# Antibody recognition of endodeoxyribonuclease RusA

Target, RusA: MKYSFTIPGRMRGLNEYIDSCRRNAKGGGRMKRKEQDWVVFCIRNKFRGVHIKHPVIIHYHWYEPNRRRDLDNIAGFGHKVIQDALVECGVLANDGWKEVCGFTDTFSVSQKEPYITVELEEVIR

Starting antibody Fv: VH: EVQLVESGGGLVQPGGSLRLSCAASGFSVRFSLINWVRQAPGKGLEWVSYIFGVDDSTYYADSVKGRFTISRDNAKNSLYLQMNSLRAEDTAVYYCARNSPFYSDGEGPWHWGQGTLVTVSS VL: DIQLTQSPSSLSASVGDRVTITCQASQDINDYLNWYQQKPGKAPKLLIYDADTLQTGVPSRFSGSGSGTDFTFTISSLQPEDIATYYCQQDHDLRPVTFGGGTKVEIK

The site centers on a RusA helix that exposes hydrophobic Trp38 and Phe41. Toward one end lie the charged residues Arg30, Arg33, Lys34 and Asp37, and toward the other Asn45 and Lys46. The stretch from Thr6 to Arg12 borders this surface, along with Glu113 and Tyr115.

Antibody residues carry the prefix H: (heavy chain) or L: (light chain), while RusA residues have none. Numbering is sequential along each chain. No antibody here has been made or assayed; all structures and binding effects are predictions. Each round mutates the incumbent, the best design so far.

## Round 1: L:D31E + L:D52Y

L:D31E + L:D52Y leaves predicted affinity about level, so the starting design stays. Both original aspartates form salt bridges with Arg30, and L:Asp31 also pairs with Lys34. The longer L:Glu31 keeps only the Arg30 bridge, while neutral L:Tyr52 merely grazes that arginine. Some of this charge pairing appears dispensable.

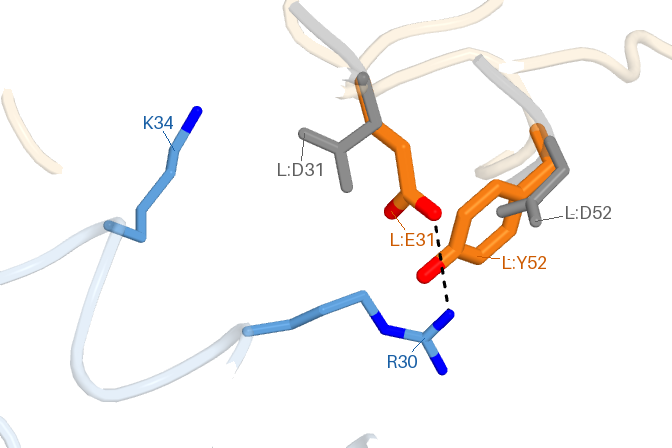
L:D31E + L:D52Y, with old side chains in gray, new ones in orange, and RusA's Arg30 and Lys34 in blue. In every panel, a dashed line is a polar contact in that particular model; the text goes by what most predictions agree on, which may be fewer bonds.

## Round 2: L:N30Y + L:Y32T

With L:N30Y + L:Y32T, predicted affinity rises, and the variant becomes the incumbent. L:Tyr30 rests against Arg33, which the asparagine hardly reaches; aromatic rings make good partners for arginine's flat, charged end. The smaller L:Thr32 still touches Lys34 but gives up the tyrosine's hydrogen bond to Asp37, which now bonds to L:His92. Either change could underlie the gain.

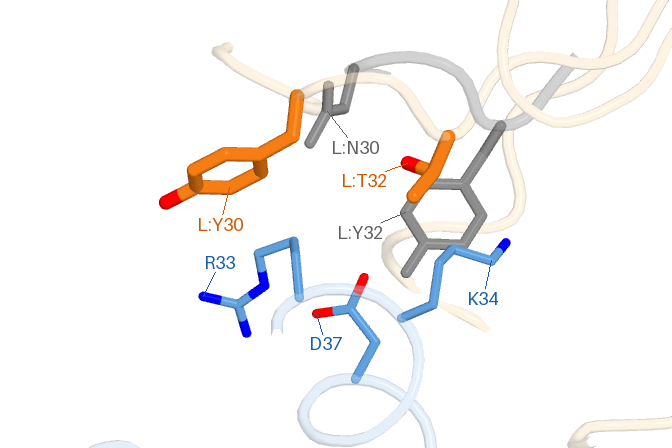
L:N30Y + L:Y32T beside Arg33, Lys34 and Asp37.

## Round 3: H:L33I + H:P101V

H:L33I + H:P101V is disfavored by the calculation and discarded. Like the residues they replace, H:Ile33 meets Trp38 and Phe41, and H:Val101 meets Trp38. Elsewhere, H:Phe102 loses Ile7 and Met11, and L:Asp50 loses its packing against Lys34. Removing proline's rigid ring may reshape the loop, even though the chemistry stays hydrophobic.

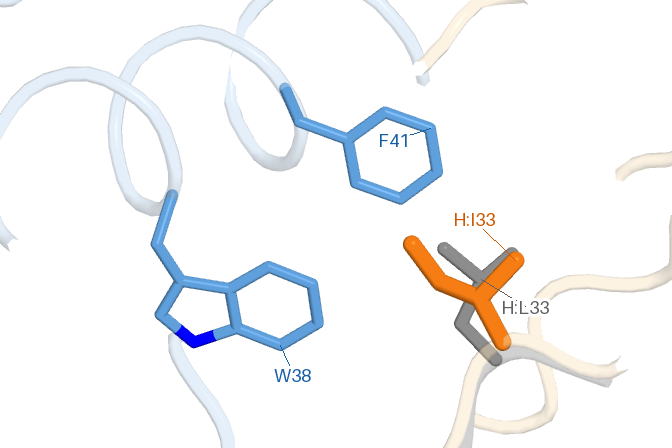
H:L33I with Trp38 and Phe41.

## Round 4: H:F52L + H:F102M

The predicted effect of H:F52L + H:F102M is neutral, and the incumbent stands. H:Phe52 spans Pro8, Trp38, Phe41, Cys42 and Asn45, whereas leucine reaches only Phe41. H:Met102 retains Gly9 and Arg10 but loses the ring's contacts with Ile7, Met11, Glu35 and Trp38. The contacts do not explain why such losses are tolerated.

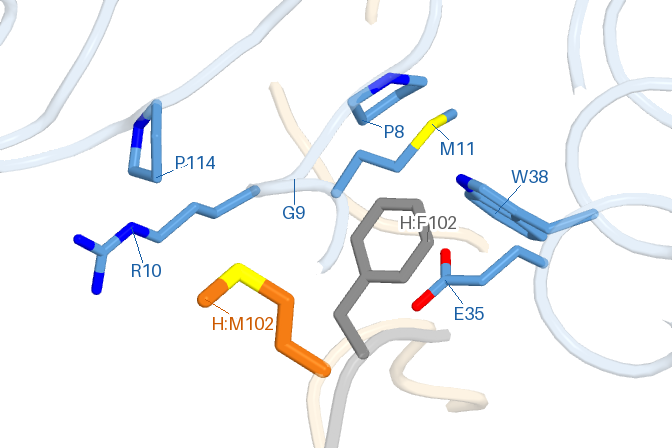
H:F102M amid Gly9, Arg10, Met11, Glu35 and Trp38.

## Round 5: H:F102G + H:Y103W

H:F102G + H:Y103W makes little difference to predicted binding and is not kept. Glycine removes the broad packing of H:Phe102. H:Trp103 leans on Arg10, replacing the tyrosine's contact with Lys34 and backbone hydrogen bond to Arg12. Either tryptophan compensates, or the phenylalanine contributes less than its contacts suggest.

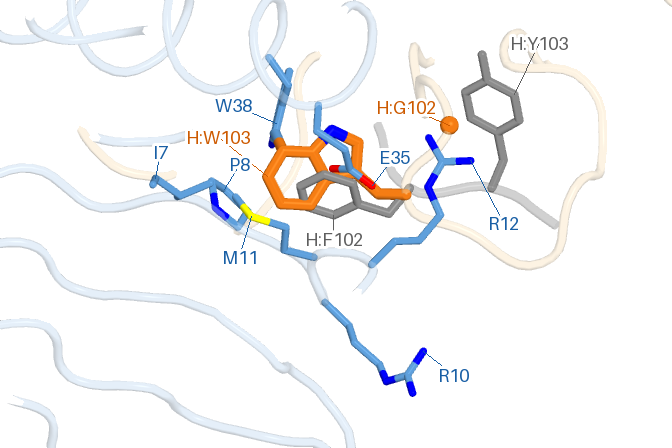
H:F102G + H:Y103W near Arg10, Arg12, Glu35 and Trp38.

## Round 6: H:S57H + H:F102E

Predicted affinity holds steady with H:S57H + H:F102E, leaving the incumbent in place. H:His57 replaces serine's hydrogen bond to Asn45 with one to that residue's backbone, and also reaches Lys46. H:Glu102 trades broad aromatic packing for a salt bridge to Arg10 and a hydrogen bond to its backbone. H:Asp55 gains a bridge to Lys46, but H:Val54 leaves Thr6 and Pro8, so gains and losses may cancel.

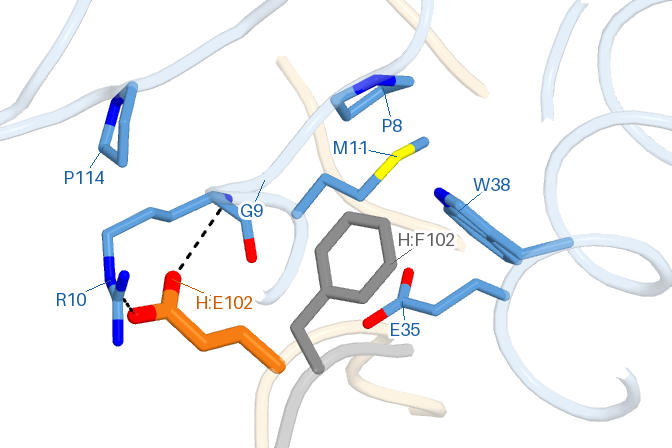
H:F102E with Gly9, Arg10, Glu35 and Trp38.

## Round 7: H:D55E + H:S100G

The H:D55E + H:S100G variant is a better predicted binder and takes over as incumbent. H:Asp55 only skirts Asn45 and Lys46. Glutamate, longer by a methylene, forms a salt bridge with Lys46 and a hydrogen bond to the Thr6 backbone.

H:Gly100 brushes Trp38, where serine has no lasting contact. Alongside it, H:Pro101 gains Gly9 and H:Phe102 withdraws from Ile7, Arg10 and Met11. Glutamate's reach is a plausible cause, but the loop adjustment may also count.

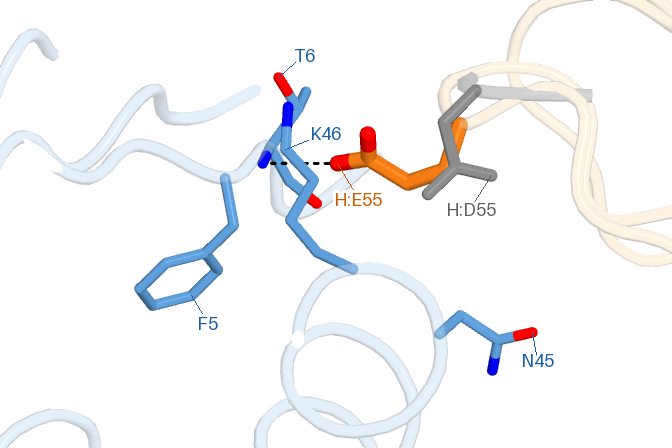
H:D55E beside Thr6, Asn45 and Lys46.

## Round 8: H:F102R + H:G108S

The calculation is indifferent to H:F102R + H:G108S, and the incumbent remains. Neither position holds a persistent contact with RusA before or after mutation, which may be why even an added charge matters little.

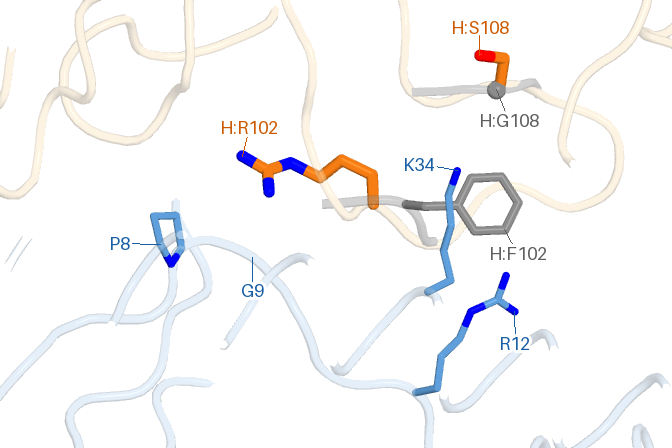
H:F102R + H:G108S, shown with Pro8, Gly9, Arg12 and Lys34.

## Round 9: H:R30E + H:F102R

H:R30E + H:F102R yields a comparable predicted binder and is set aside. The charge reversal at H:30 falls on a residue with no stable target contact in either design. Here H:Arg102 forms a salt bridge with Glu35 and a hydrogen bond to the Arg10 backbone, both absent with phenylalanine. New polar contacts may do no more than repay the cost of shedding water.

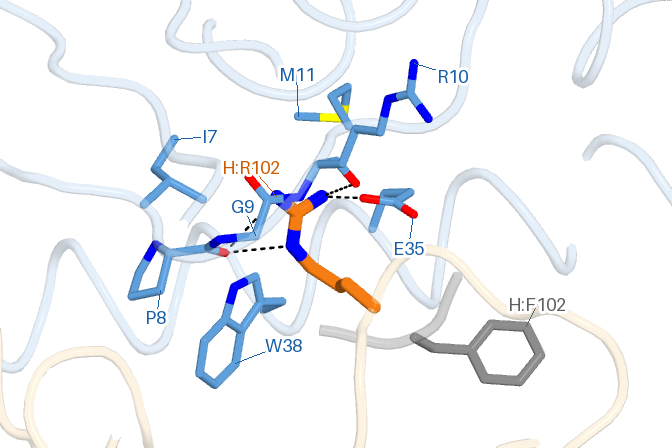
H:F102R near Arg10, Glu35 and Trp38.

## Round 10: H:Y50W + H:P101I

Predicted affinity falls with H:Y50W + H:P101I, so neither mutation is kept. H:Trp50 still meets Phe41 but lacks tyrosine's hydroxyl and loses the hydrogen bond to Asn45. H:Ile101 retains proline's contacts with Pro8 and Trp38, but not Gly9, and L:Leu94 separates from Trp38. The bulkier pair seems to fit the central patch less closely.

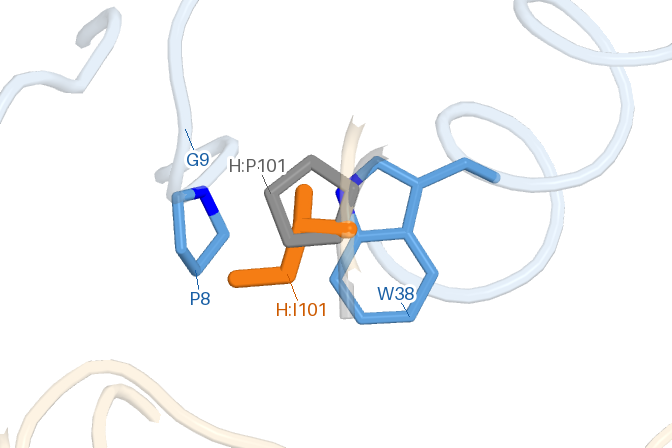
H:P101I with Pro8, Gly9 and Trp38.

## Round 11: H:N99G + H:G108S

H:N99G + H:G108S is favored by the calculation, and both mutations pass into the incumbent. H:Asn99 only grazes Trp38, and neither new residue engages RusA steadily, so contacts do not explain the gain. H:G108S also appears in the neutral round 8, which hints at a role for H:Gly99, perhaps through loop conformation, without isolating it.

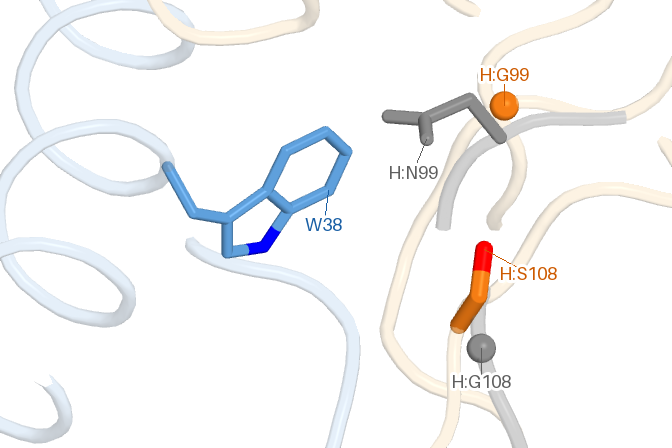
H:N99G + H:G108S, shown with Trp38.

## Round 12: H:L33T + L:T32E

H:L33T + L:T32E is predicted to diminish binding and is dropped. H:Leu33 lies against both Trp38 and Phe41, while the smaller, polar threonine reaches only Phe41. L:Glu32 replaces a lightly touching threonine with a negative charge near Asp37, and L:His92 loses its packing there. Reduced hydrophobic cover and charge repulsion are both likely costs.

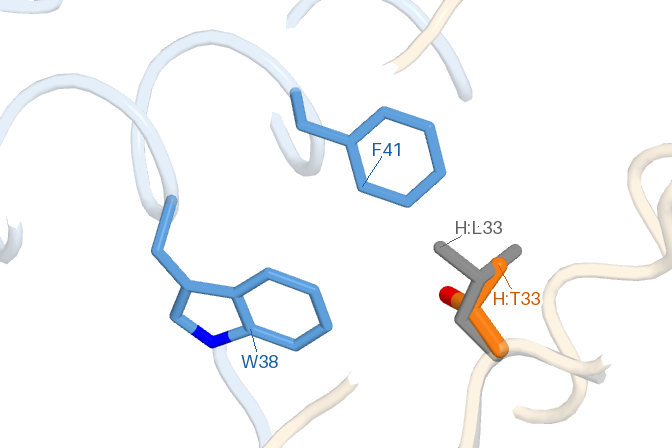
H:L33T beside Trp38 and Phe41.

## Round 13: H:S57Y + H:G106A

For H:S57Y + H:G106A, the predicted effect is negative, and the incumbent holds. H:Tyr57 touches Asn45 and Lys46 but lacks serine's hydrogen bond to Asn45. H:Ala106 loses glycine's faint contact with Arg12. In addition, H:Val54 releases Thr6 and Pro8, and H:Glu55 loses its bond to the Thr6 backbone, suggesting that their loop sits less snugly.

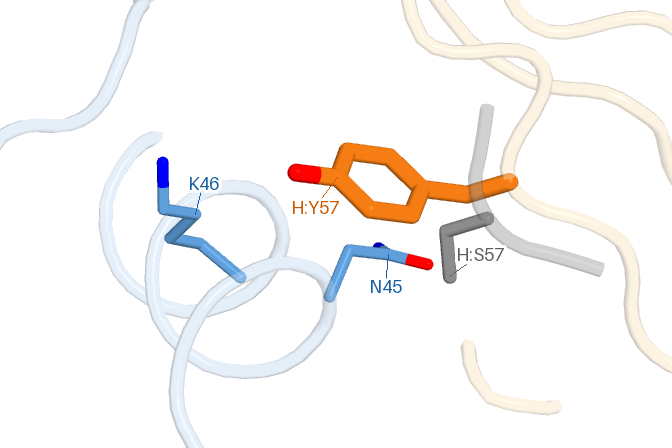
H:S57Y next to Asn45 and Lys46.

## Round 14: H:F31P + H:F102S

H:F31P + H:F102S gives a poorer predicted binder and is not retained. H:Pro31 keeps Pro8 and Glu113 but misses Tyr115, the phenylalanine's aromatic partner, and H:Ser102 gives up contact with Lys34. H:Val54 and H:Glu55 again lose their hold around Thr6. Given the earlier tolerance at H:102, the proline is the likelier cause.

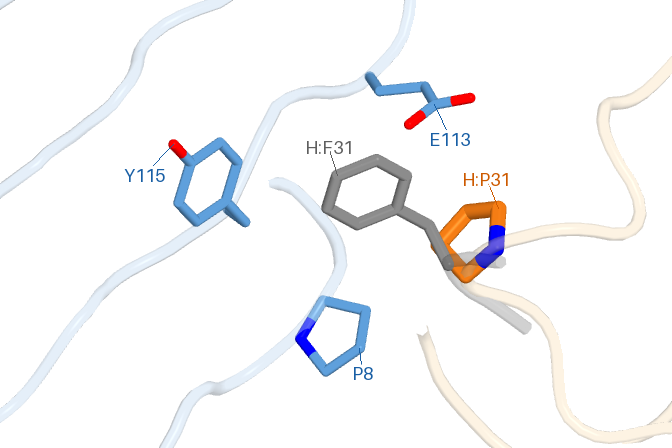
H:F31P with Pro8, Glu113 and Tyr115.

## Round 15: H:S57L + L:R95Y

With H:S57L + L:R95Y, predicted affinity falls sharply, and the incumbent is unchanged. H:Ser57 and L:Arg95 both hydrogen-bond to Asn45, whereas their replacements only rest against it. The contacts around Thr6 are lost again too. L:Tyr95 keeps Phe41 and adds packing against Arg44 and a hydrogen bond to Arg48, but these and new salt bridges elsewhere do not compensate. Covering the Asn45 amide while removing its polar partners is probably costly.

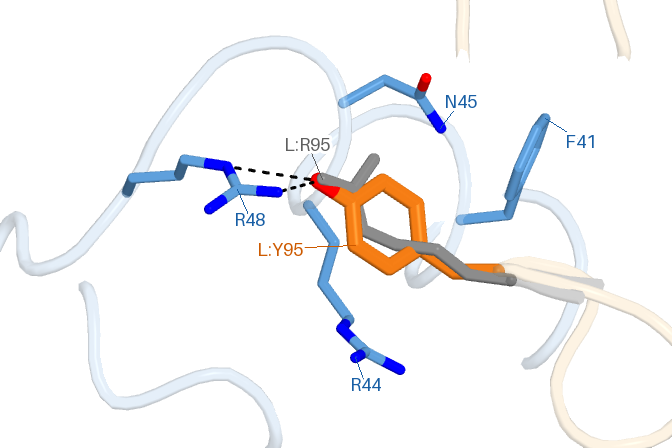
L:R95Y among Phe41, Arg44, Asn45 and Arg48.

## Round 16: H:S57Q + H:P101E

The calculation disfavors H:S57Q + H:P101E, and the pair is discarded. H:Gln57 moves serine's hydrogen bond onto the Asn45 backbone, and the Thr6 contacts again disappear. H:Glu101 abandons proline's fit against Pro8, Gly9 and Trp38, only skimming Lys34 and Trp38. A carboxylate is probably ill suited to this largely nonpolar spot.

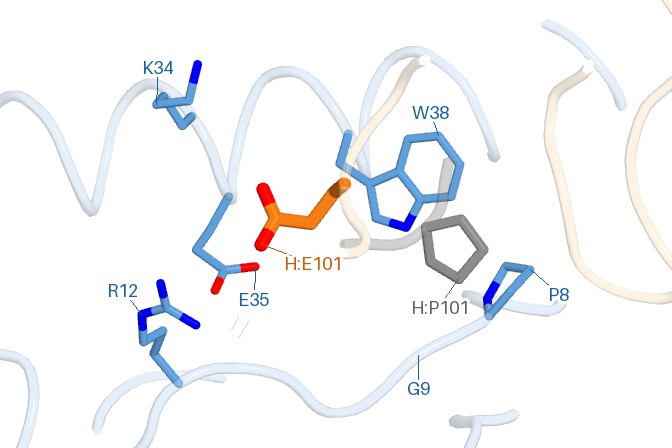
H:P101E near Pro8, Gly9, Lys34 and Trp38.

## Round 17: H:F52I + L:H92Y

H:F52I + L:H92Y is predicted to diminish binding greatly and is rejected. H:Ile52 keeps Trp38 and Phe41 but loses Pro8, Cys42 and Asn45. L:Tyr92 touches Asp37 without histidine's hydrogen bond, and H:Ser57 and L:Arg95 both lose their bonds to Asn45. Since leucine at H:52 is tolerated in round 4, the broken hydrogen bonds or isoleucine's branching seem better explanations than loss of the ring alone.

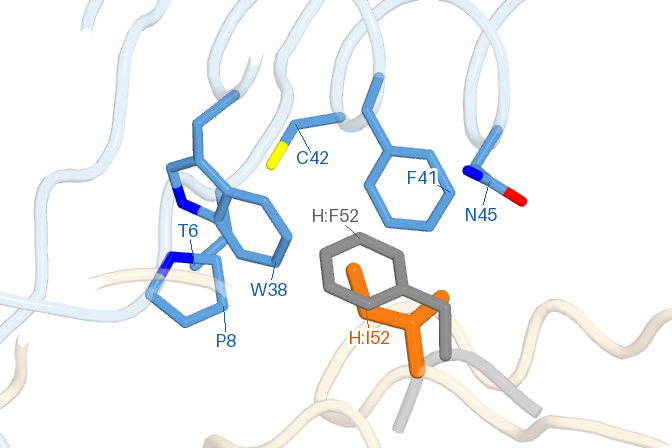
H:F52I amid Pro8, Trp38, Phe41, Cys42 and Asn45.

## The resulting design

The best design is the incumbent from round 11, a far better predicted binder than the start, with a confidently modelled interface. It carries L:N30Y + L:Y32T + H:D55E + H:S100G + H:N99G + H:G108S.

Final sequence: VH: EVQLVESGGGLVQPGGSLRLSCAASGFSVRFSLINWVRQAPGKGLEWVSYIFGVEDSTYYADSVKGRFTISRDNAKNSLYLQMNSLRAEDTAVYYCARGGPFYSDGESPWHWGQGTLVTVSS VL: DIQLTQSPSSLSASVGDRVTITCQASQDIYDTLNWYQQKPGKAPKLLIYDADTLQTGVPSRFSGSGSGTDFTFTISSLQPEDIATYYCQQDHDLRPVTFGGGTKVEIK

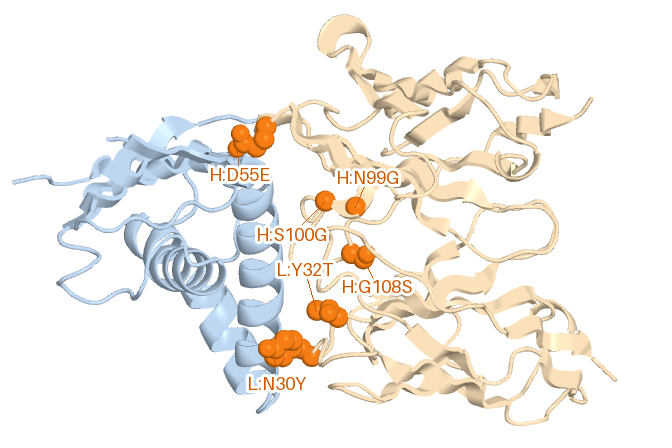
The final complex, with RusA in pale blue, the antibody in pale orange and side chains that differ from the start as orange spheres.

## What RusA wants from a binder

Because the mutations come in pairs, preferences at single positions are inferences. The predictions favor close hydrophobic cover over Trp38 and Phe41, supplied by H:Leu33, H:Phe52, H:Pro101 and L:Leu94, with aromatic H:Phe31 against Pro8 and Tyr115. They also favor hydrogen-bonding partners beside this core: H:Tyr50, H:Ser57 and L:Arg95 for Asn45, and L:His92 for Asp37. Both of the largest predicted losses remove hydrogen bonds to Asn45.

At the rim, the favored design places an aromatic ring at L:30 against Arg33, a small neutral residue at L:32, a long acidic side chain at H:55 for Lys46, and light-chain aspartates opposite Arg30 and Lys34. Glycines at H:99 and H:100 accompany predicted gains, while H:102 accepts varied chemistry.

The predictions argue against acidic residues facing Asp37, polar replacements over Trp38, exchanging H:Pro101, and trading hydrogen bonds to Asn45 for extra bulk.